An arginine juts from a helix near the start of the target, a bacterial TfoX N-terminal domain-containing protein. Its long, positively charged side chain offers a binder both a surface to lean on and a charge to pair with. The binder here is an antibody Fv, made of a heavy chain (HC) and a light chain (LC) variable domain.

The target: MIDPDRIARYERLVASNSNFELKGKNMLFTSVNGYMFSQLNKAGELGIRLSKEDGEEFIKTYQSSLFKSYGAVMRGYVVLPDSMLDNTALAAKFLQKSYEFVLSLPPK

The starting Fv: VH: QVQLQQSGPELVKPGASVKMSCKASGYTFTSYFMGWVKQRTGQGLEWIGEIQPKYGVAYYNEKFKDKATLTADKSSNTAYMQLSSLTSEDSAVYFCARAPKPGTLPMGYWGQGTTVTVSS VL: DIELTQSPASLSASVGETVTITCRASGNIYNSLAWYQQKQGKSPQLLVYKASNLADGVPSRFSGSGSGTQYSLKINSLQPEDFGSYYCQHTYGGPPLTFGGGTKLEIK

Folding the sequences together gives this model.
């Protein structure tokens, strides 16, 4: 069971942009044009997809780590730290950056 | 049909507290945020805060975080706002409004407003 | 916090005229903008969401447009029932979900 507070914060974060749509039942995520760009895993961690360069810089800058789902590292995803979830405006900027990154990918 | 029925007008003294209600019907109460908005006579709209009734989690405009307390009772489909340490600056109409669920409309349904008058 | 600057603060117009109200955000809000109408003594009513989508029951003479930091509400062929106050609100980045200062639309 994911912590209800984590679900509440993720829902609020996704609501920070009217273009984002929260999807899923048992695993909550966001996607556009067939690309997932964020996910809340079973541990209650929020992962966002970034470019390789941006992901490496994010991990260094915010002392984050690679995101895992179902025990496996998700390529291109980094953990959004708890301190950033408490700063919804900052978290929304990175979720927006993630969204724009996946929009730059070839449409599926 | 969605309805938000707010409690009646309040005449209160400076320094007192008031608690007003917003009873929701016509939709699943726990599926939406409930927002609160202040409007002084002849003035614009100020966003006070919102609550997620499903989780009991509230978010506040910093200006109001020491003034307003938001709660919700899922069993009665009612959201509440308490205003503390009232001054004449708190005299206003207070609206509740159904705030967006992720991917849905912003404040699309509003209560009729509760008038608070702070007088000595 | 994102600030909204709404202009003009007041506007006089005749029935049948076309008017435009603007809302400028202090930062990109990614079309997470709504417009509301409020008639004297009444609750606000949603007109437009996501910058350009008309809410149910809103006449087609209303339209919203814009992107980034610049947004507009246009009212074609004003009717007597259109006079009142208009507010923009952003929903981007989480709390506070700030309103613009309002525009009072009066009959000339």
């Amino acid at each position: 069971m994911i912590d209800p507070d984590r679900i509440a914060r993720y829902e609020r974060l996704v609501a920070s942009n009217s273009n984002f749509e929260l999807k899923g039942k048992n695993m909550l995520f966001t996607s556009v044009n067939g690309y997932m760009f964020s996910q809340l895993n079973k541990a209650g961690e929020l992962g966002i997809r970034l470019s390789k360069e941006d992901g490496e810089e994010f991990i260094k800058t915010y002392q984050s780590s690679l995101f895992k789902s179902y025990g496996a590292v998700m390529r291109g995803y980094v953990v959004l730290p708890d301190s950033m979830l408490d700063n919804t405006a900052l978290a929304a900027k990175f979720l927006q950056k993630s969204y724009e990154f996946v929009l730059s990918l070839p449409p599926k | 049909q969605v309805q938000l029925q707010q409690s009646g007008p309040e005449l209160v003294k400076p320094g007192a507290s008031v608690k007003m209600s917003c009873k929701a019907s016509g939709y699943t109460f726990t599926s939406y945020f409930m927002g609160w908005v202040k409007q002084r006579t002849g003035q614009g709209l100020e966003w006070i805060g919102e609550i997620q009734p499903k989780y009991g989690v509230a978010y506040y405009n910093e200006k109001f975080k020491d003034k307003a307390t938001l709660t919700a009772d899922k069993s009665s489909n009612t959201a509440y706002m308490q205003l503390s340490s009232l001054t004449s600056e708190d005299s206003a109409v207070y609206f509740c409004a159904r705030a967006p669920k992720p991917g849905t409309l912003p404040m699309g349904y509003w209560g009729q407003g509760t008038t608070v008058t702070v007088s000595s | 916090d994102i600030e909204l600057t709404q202009s003009p603060a007041s506007l006089s117009a005749s029935v049948g005229e076309t008017v435009t109200i603007t809302c400028r955000a202090s930062g990109n809000i990614y079309n997470s903008l709504a417009w509301y109408q409020q008639k004297q003594g009444k609750s606000p009513q949603l007109l437009v969401y996501k910058a350009s989508n008309l809410a149910d029951g809103v006449p087609s003479r209303f339209s919203g447009s814009g992107s980034g930091t610049q947004y507009s509400l246009k009212i074609n062929s004003l009717q007597p029932e259109d006079f009142g106050s208009y507010y923009c609100q952003h929903t981007y980045g989480g709390p506070p979900l700030t309103f613009g200062g309002g525009t009072k639309l009066e009959i000339k």

Every structure and binding verdict below comes from computation, and none has been measured. Numbering runs sequentially along each chain rather than following an antibody scheme. Binder residues carry an HC or LC label, and unlabelled residues belong to the target.

That arginine is Arg12. In the starting model it forms a salt bridge with HC Glu50 and is flanked by HC Phe33, HC Tyr59 and LC Pro95. HC CDR2 covers the same helix around Ala8 and Glu11. The light chain meets the end of the helix at Ser16, the loop from Asn17 to Asn19, and a second helical stretch from Thr88 to Gln96. Each mutant is built on the best design so far, called the template, and judged against it.

The predicted outcome of LC Gly93Asp is a large loss of binding. In the template, this CDR3 glycine hydrogen bonds backbone to backbone with Ser16 and Ala89, while the mutant has no reliable docked position. Such bonds require a close approach, and glycine probably allows one because it has no side chain and bends easily. Aspartate brings both bulk and charge into that space.

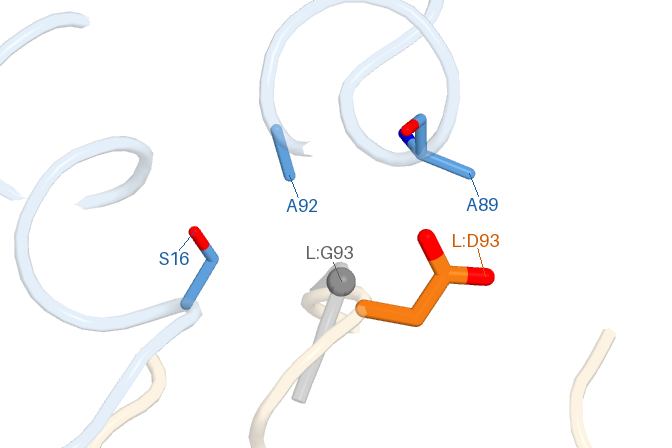
LC Gly93Asp, laid onto the template's pose near Ser16, Ala89 and Ala92, with the old side chain gray, the new one orange and target residues blue. Only one of the repeated predictions is pictured each time, with dashes for its possible hydrogen bonds; the description keeps to bonds found in a majority of the models.

With HC Phe33Val, modelled binding comes out far weaker than the template's. The phenylalanine in CDR1 lies against Arg12, and with valine the model cannot settle on a convincing complex. An aromatic ring gives an arginine a broad, flat face to rest on. Valine is hydrophobic too, but is probably too short to do that job.

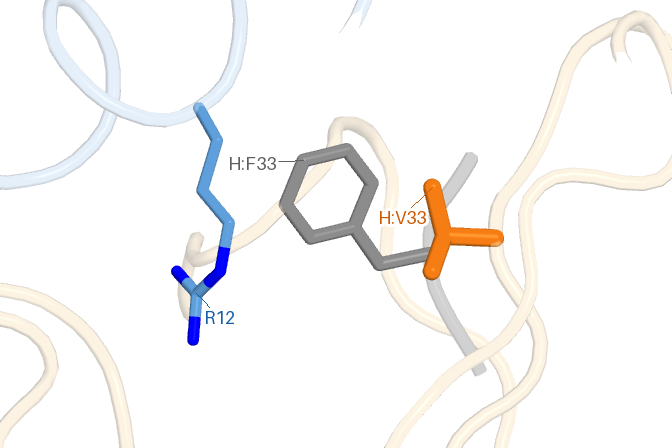
HC Phe33Val beside Arg12 of the target.

The HC Gln52Glu mutant is predicted to leave the Fv much less able to bind. The glutamine touches Ala8 and hydrogen bonds to its backbone, whereas the glutamate version cannot be placed with any certainty. The two side chains have nearly the same shape, so chemistry is the likely cause. Glutamate cannot donate a hydrogen bond to a backbone carbonyl, and it puts a negative charge near Glu11.

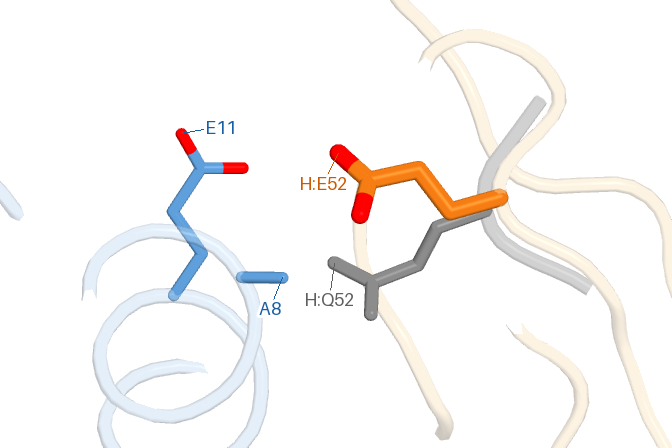
HC Gln52Glu, laid onto the template's pose, with Ala8 and Glu11.

With LC Thr91Ile applied, predicted binding is enhanced. The threonine in CDR3 only grazes Ala15 and Ser16, while isoleucine reaches Ser18 and rests against it. The swap keeps a branched shape and adds some nonpolar surface, which may fill the space beside the target's loop better in this setting. This mutant becomes the template.

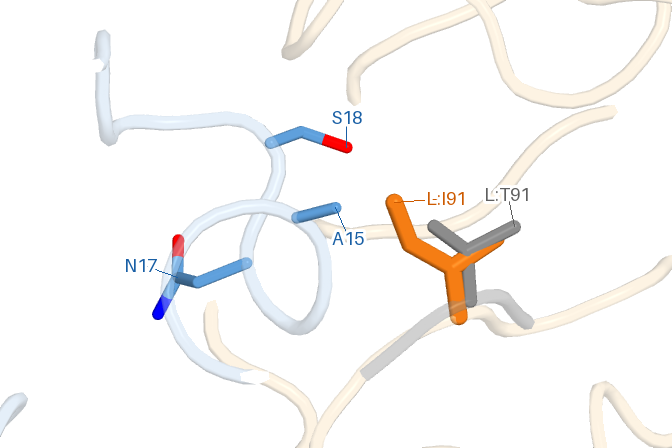
LC Thr91Ile with Ala15, Asn17 and Ser18.

LC Lys50Arg + LC Tyr92Arg is expected to be a far worse binder than the template. Before the swaps, the CDR2 lysine leans on Ser18 and the CDR3 tyrosine on Asn17 and Ala92. Afterwards there is no trustworthy pose to inspect. One swap enlarges an existing positive group, and the other replaces a ring with a new positive charge not far from Lys93. Either could be responsible.

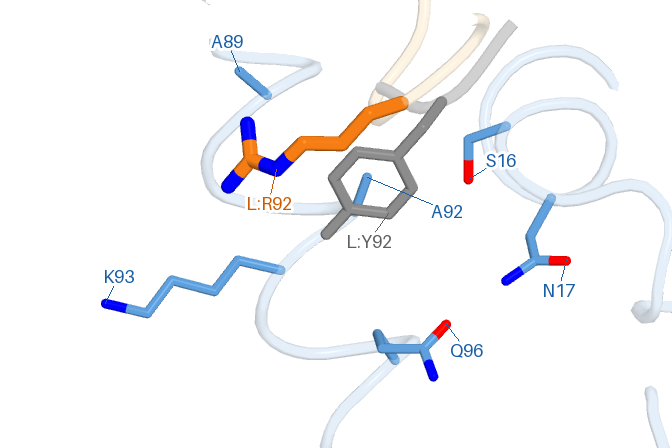
LC Tyr92Arg among Ser16, Asn17, Ala92, Lys93 and Gln96.

LC Lys50Met + LC Tyr92Gly gives a large predicted drop in affinity. Methionine keeps the lysine's contact with Ser18, but glycine gives up the tyrosine's packing on Asn17 and Ala92 and only brushes Ser16 and Ala92. Backbone hydrogen bonds also vanish between LC Tyr30 and Asn19 and between LC Gly93 and Ser16. The missing ring looks the likelier cause, though this pair cannot separate the two swaps.

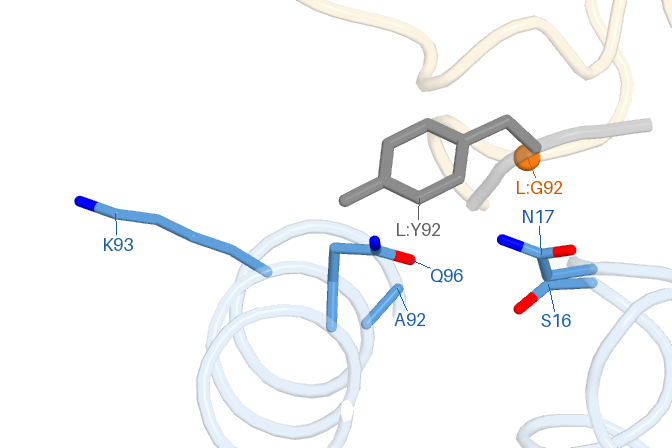
LC Tyr92Gly with Ser16, Asn17, Ala92, Lys93 and Gln96.

For LC Ser32Phe, the computed outcome is a steep loss of binding. The serine in CDR1 hydrogen bonds to the backbone of Ser18, and the phenylalanine mutant finds no dependable way to dock. A small hydroxyl suits a spot so close to the target's main chain. A large ring cannot make that bond and probably crowds the loop.

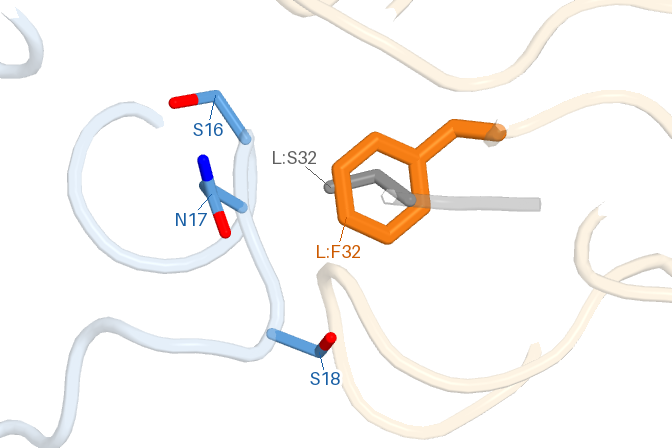
LC Ser32Phe next to Ser16, Asn17 and Ser18.

With HC Val57Ser + LC Ile29Val, predicted binding comes out stronger. The heavy chain valine sits against Ala8, which the serine only skims. LC position 29 has no lasting contact with the target either way, and LC Tyr92 loses its packing on Asn17. These contacts do not explain the gain, and neither swap can be credited alone. Both are carried into the new template.

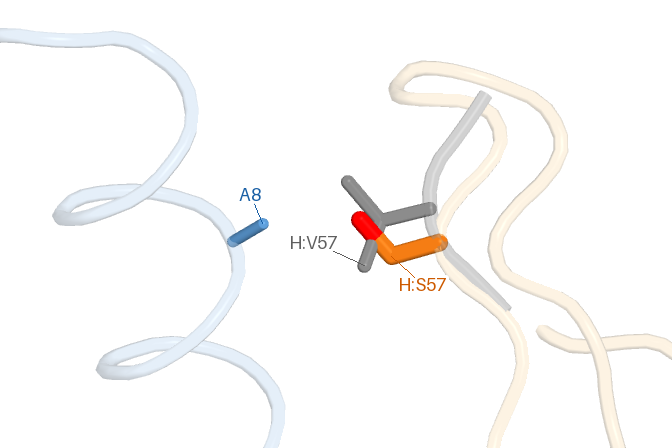
HC Val57Ser beside Ala8.

HC Pro100Asp + LC Gly94Thr is predicted to leave the Fv better able to bind. The LC glycine makes only glancing contact with Arg12, Ser16 and Thr88. Threonine hydrogen bonds to Thr88 and to the backbone of Ala89, and also packs against Ala89, a good use of a side chain with both a hydroxyl and a methyl group.

In HC CDR3, the proline just brushes Ala15 and the aspartate makes no regular contact, but the loop changes its grip. HC Pro102 leaves Val14, Ala15 and Leu22, while HC Leu105 settles onto Arg12, Ala15 and Ser16. The gain could come from the threonine, the rearranged loop or both, and the two swaps join the template together.

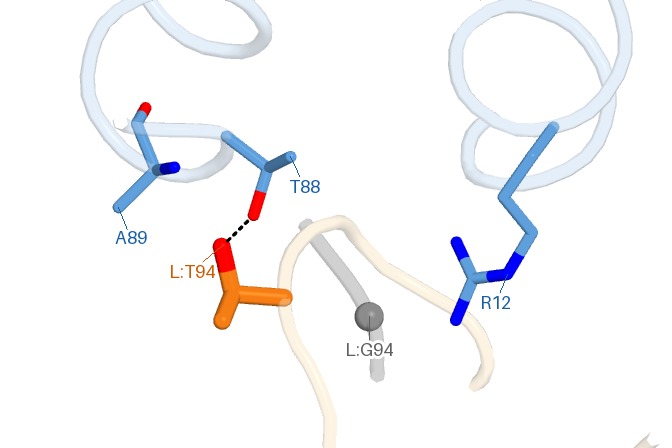
LC Gly94Thr with Arg12, Thr88 and Ala89.

With LC Ile91Glu + LC Thr94Gln applied, modelled binding is sharply reduced. In this template the isoleucine only grazes Ala15 and Ser16, and the threonine holds Thr88 and Ala89. The mutant yields no credible complex. Glutamate may be burying a charge without a partner, and glutamine may be too long to reproduce the threonine's close fit, but their shares of the loss are unknown.

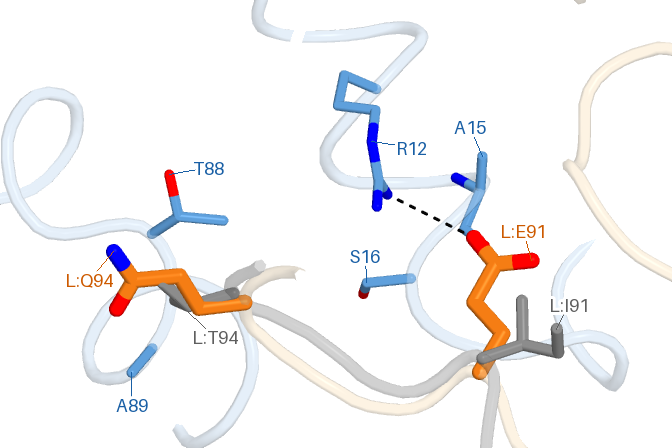
LC Ile91Glu + LC Thr94Gln with Arg12, Ala15, Ser16, Thr88 and Ala89.

LC Tyr92Phe is expected to be about as good a binder as the template. Phenylalanine keeps the tyrosine's packing on Ala92 and adds contact with Asn17. The hydroxyl therefore seems dispensable as long as the ring remains. With no clear gain, the template keeps its tyrosine.

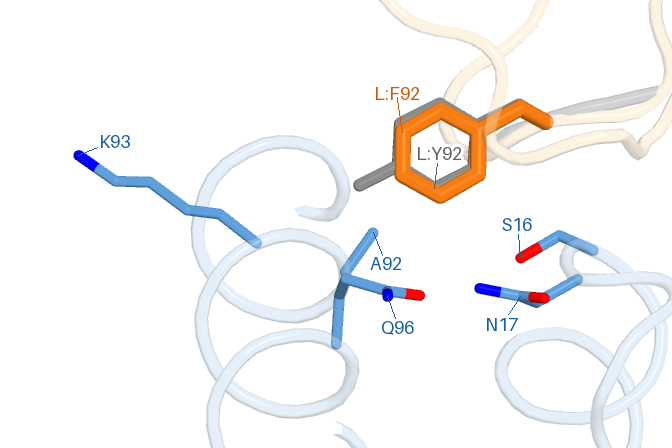
LC Tyr92Phe with Ser16, Asn17, Ala92, Lys93 and Gln96.

LC Ile91Thr gives a predicted gain in affinity. Isoleucine by now touches Ala15 and Ser16 only lightly, and threonine makes similarly faint contact with those residues and with Asn17 and Ser18. This reverses the earlier swap, which was also favored when it was made. The template has changed in between, and isoleucine has lost its packing on Ser18, so the preference probably depends on the surroundings. The faint contacts offer no firmer explanation. Threonine returns to the template.

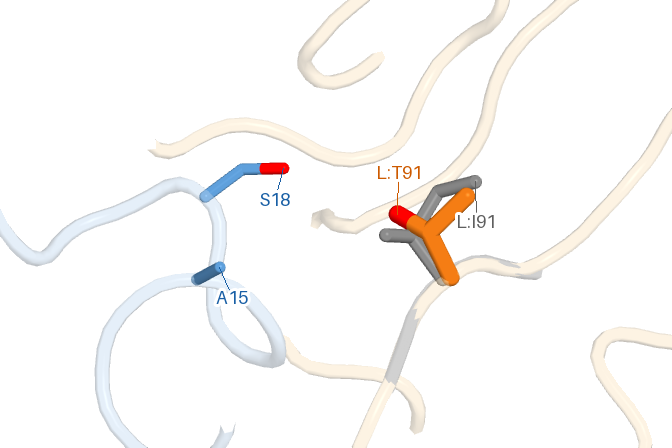
LC Ile91Thr near Ala15 and Ser18.

The predicted outcome of LC Tyr92His is a heavy loss of binding. Histidine gives up the packing on Ala92 and only skims Ser16 and Asn17, while HC Leu105 loses its hold on Arg12 and Ser16. Since phenylalanine is tolerated here, the position seems to need more than just any ring. Histidine may be too small and polar to sit well against Ala92.

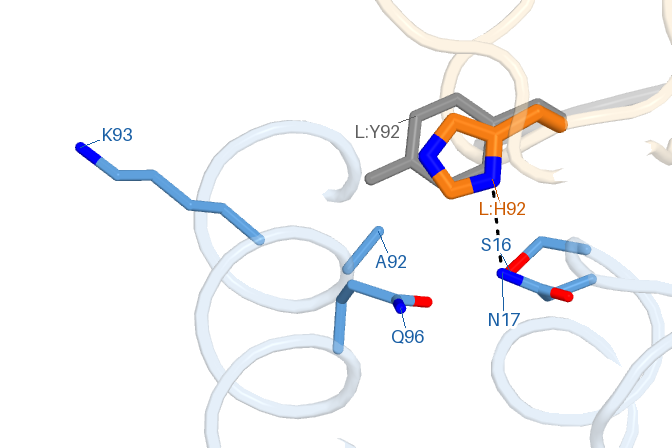
LC Tyr92His with Ser16, Asn17, Ala92, Lys93 and Gln96.

With LC Tyr92Ala, computed binding comes out much weaker. The alanine falls short of Ala92 on the target and only brushes Ser16, and HC Leu105 again comes away from Ser16. This single swap supports the idea that the large ring both covers the target and helps seat the neighboring loops. It also suggests that losing the ring could account for the earlier result with glycine.

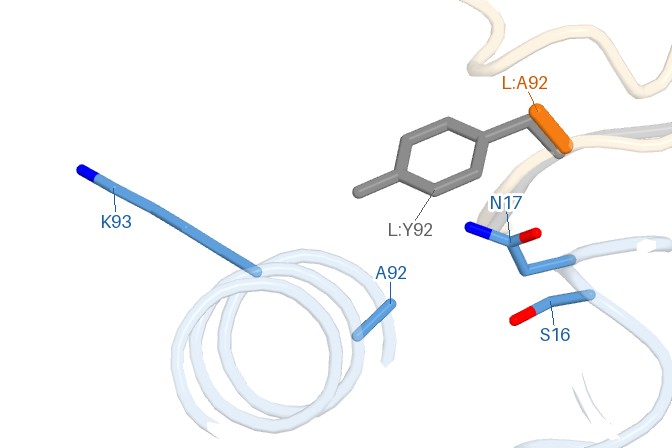
LC Tyr92Ala with Ser16, Asn17, Ala92 and Lys93.

HC Glu50Gln + LC Thr91His is predicted to leave the Fv far less able to bind. The glutamate packs against Arg12 and forms a salt bridge with it, whereas the neutral glutamine keeps no stable contact with the target. Histidine reduces the threonine's light contacts to a brush with Ser18. LC Pro95 also parts from Arg12, and HC Leu105 from Ser16. Losing the charge pair is a plausible cause, but the bulkier histidine may contribute.

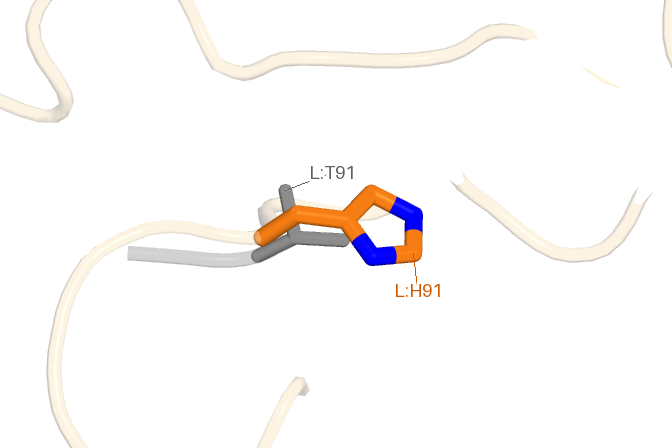
LC Thr91His, with the template laid onto the mutant's pose and no target residue close enough to draw.

With HC Tyr59Ile + LC Asn31Ser applied, predicted binding is roughly maintained. Isoleucine lies against Arg12 as the tyrosine does, and serine grazes Ser18 as the asparagine does. This side of the arginine appears to accept an aliphatic neighbor as well as an aromatic one. The template stays as it is.

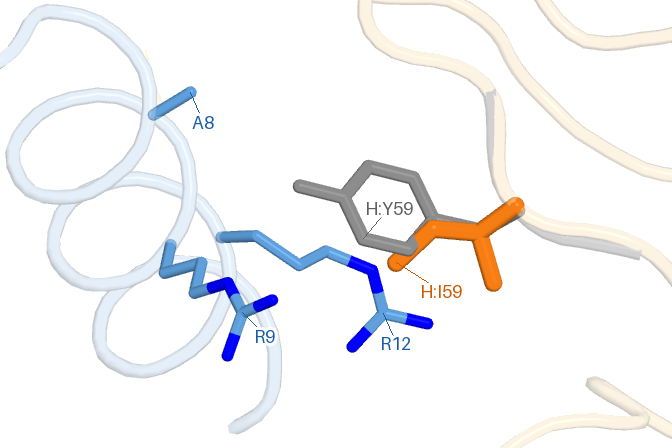
HC Tyr59Ile with Ala8, Arg9 and Arg12.

The best design overall is the template left by LC Ile91Thr. It differs from the start by HC Val57Ser + HC Pro100Asp + LC Ile29Val + LC Gly94Thr. It is predicted to bind far better than the starting Fv, and its interface is modelled with confidence.

The final Fv: VH: QVQLQQSGPELVKPGASVKMSCKASGYTFTSYFMGWVKQRTGQGLEWIGEIQPKYGSAYYNEKFKDKATLTADKSSNTAYMQLSSLTSEDSAVYFCARADKPGTLPMGYWGQGTTVTVSS VL: DIELTQSPASLSASVGETVTITCRASGNVYNSLAWYQQKQGKSPQLLVYKASNLADGVPSRFSGSGSGTQYSLKINSLQPEDFGSYYCQHTYGTPPLTFGGGTKLEIK

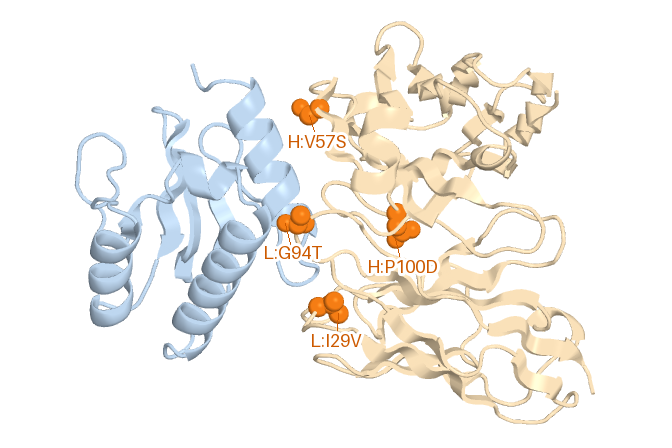
The final complex, with the target pale blue, the binder pale orange and the side chains that differ from the start as orange spheres.

The predictions favor a binder that encloses Arg12. That means an aromatic face at HC 33, an acidic partner at HC 50, and nonpolar packing from HC Leu105, LC Pro95 and either tyrosine or isoleucine at HC 59. Along the same helix, the best model has HC Gln52 hydrogen bonding to the backbone of Ala8 and HC Tyr55 to Glu11.

On the light chain, the models favor small residues where the backbones draw close: glycine at LC 93 against Ser16, and serine at LC 32 against Ser18. LC 92 needs a large, mostly nonpolar ring over Ala92, either tyrosine or phenylalanine. Threonine at LC 94 suits Thr88 and Ala89, though it was only tested alongside another swap. At LC 91, the choice between threonine and isoleucine depends on context.

The swaps predicted to cost binding on their own put a negative charge at HC 52 or LC 93, a bulky ring at LC 32, or a smaller side chain in place of the ring at HC 33 or LC 92. Neutralizing HC 50 and putting glutamate or histidine at LC 91 also look risky, although that evidence comes only from paired swaps.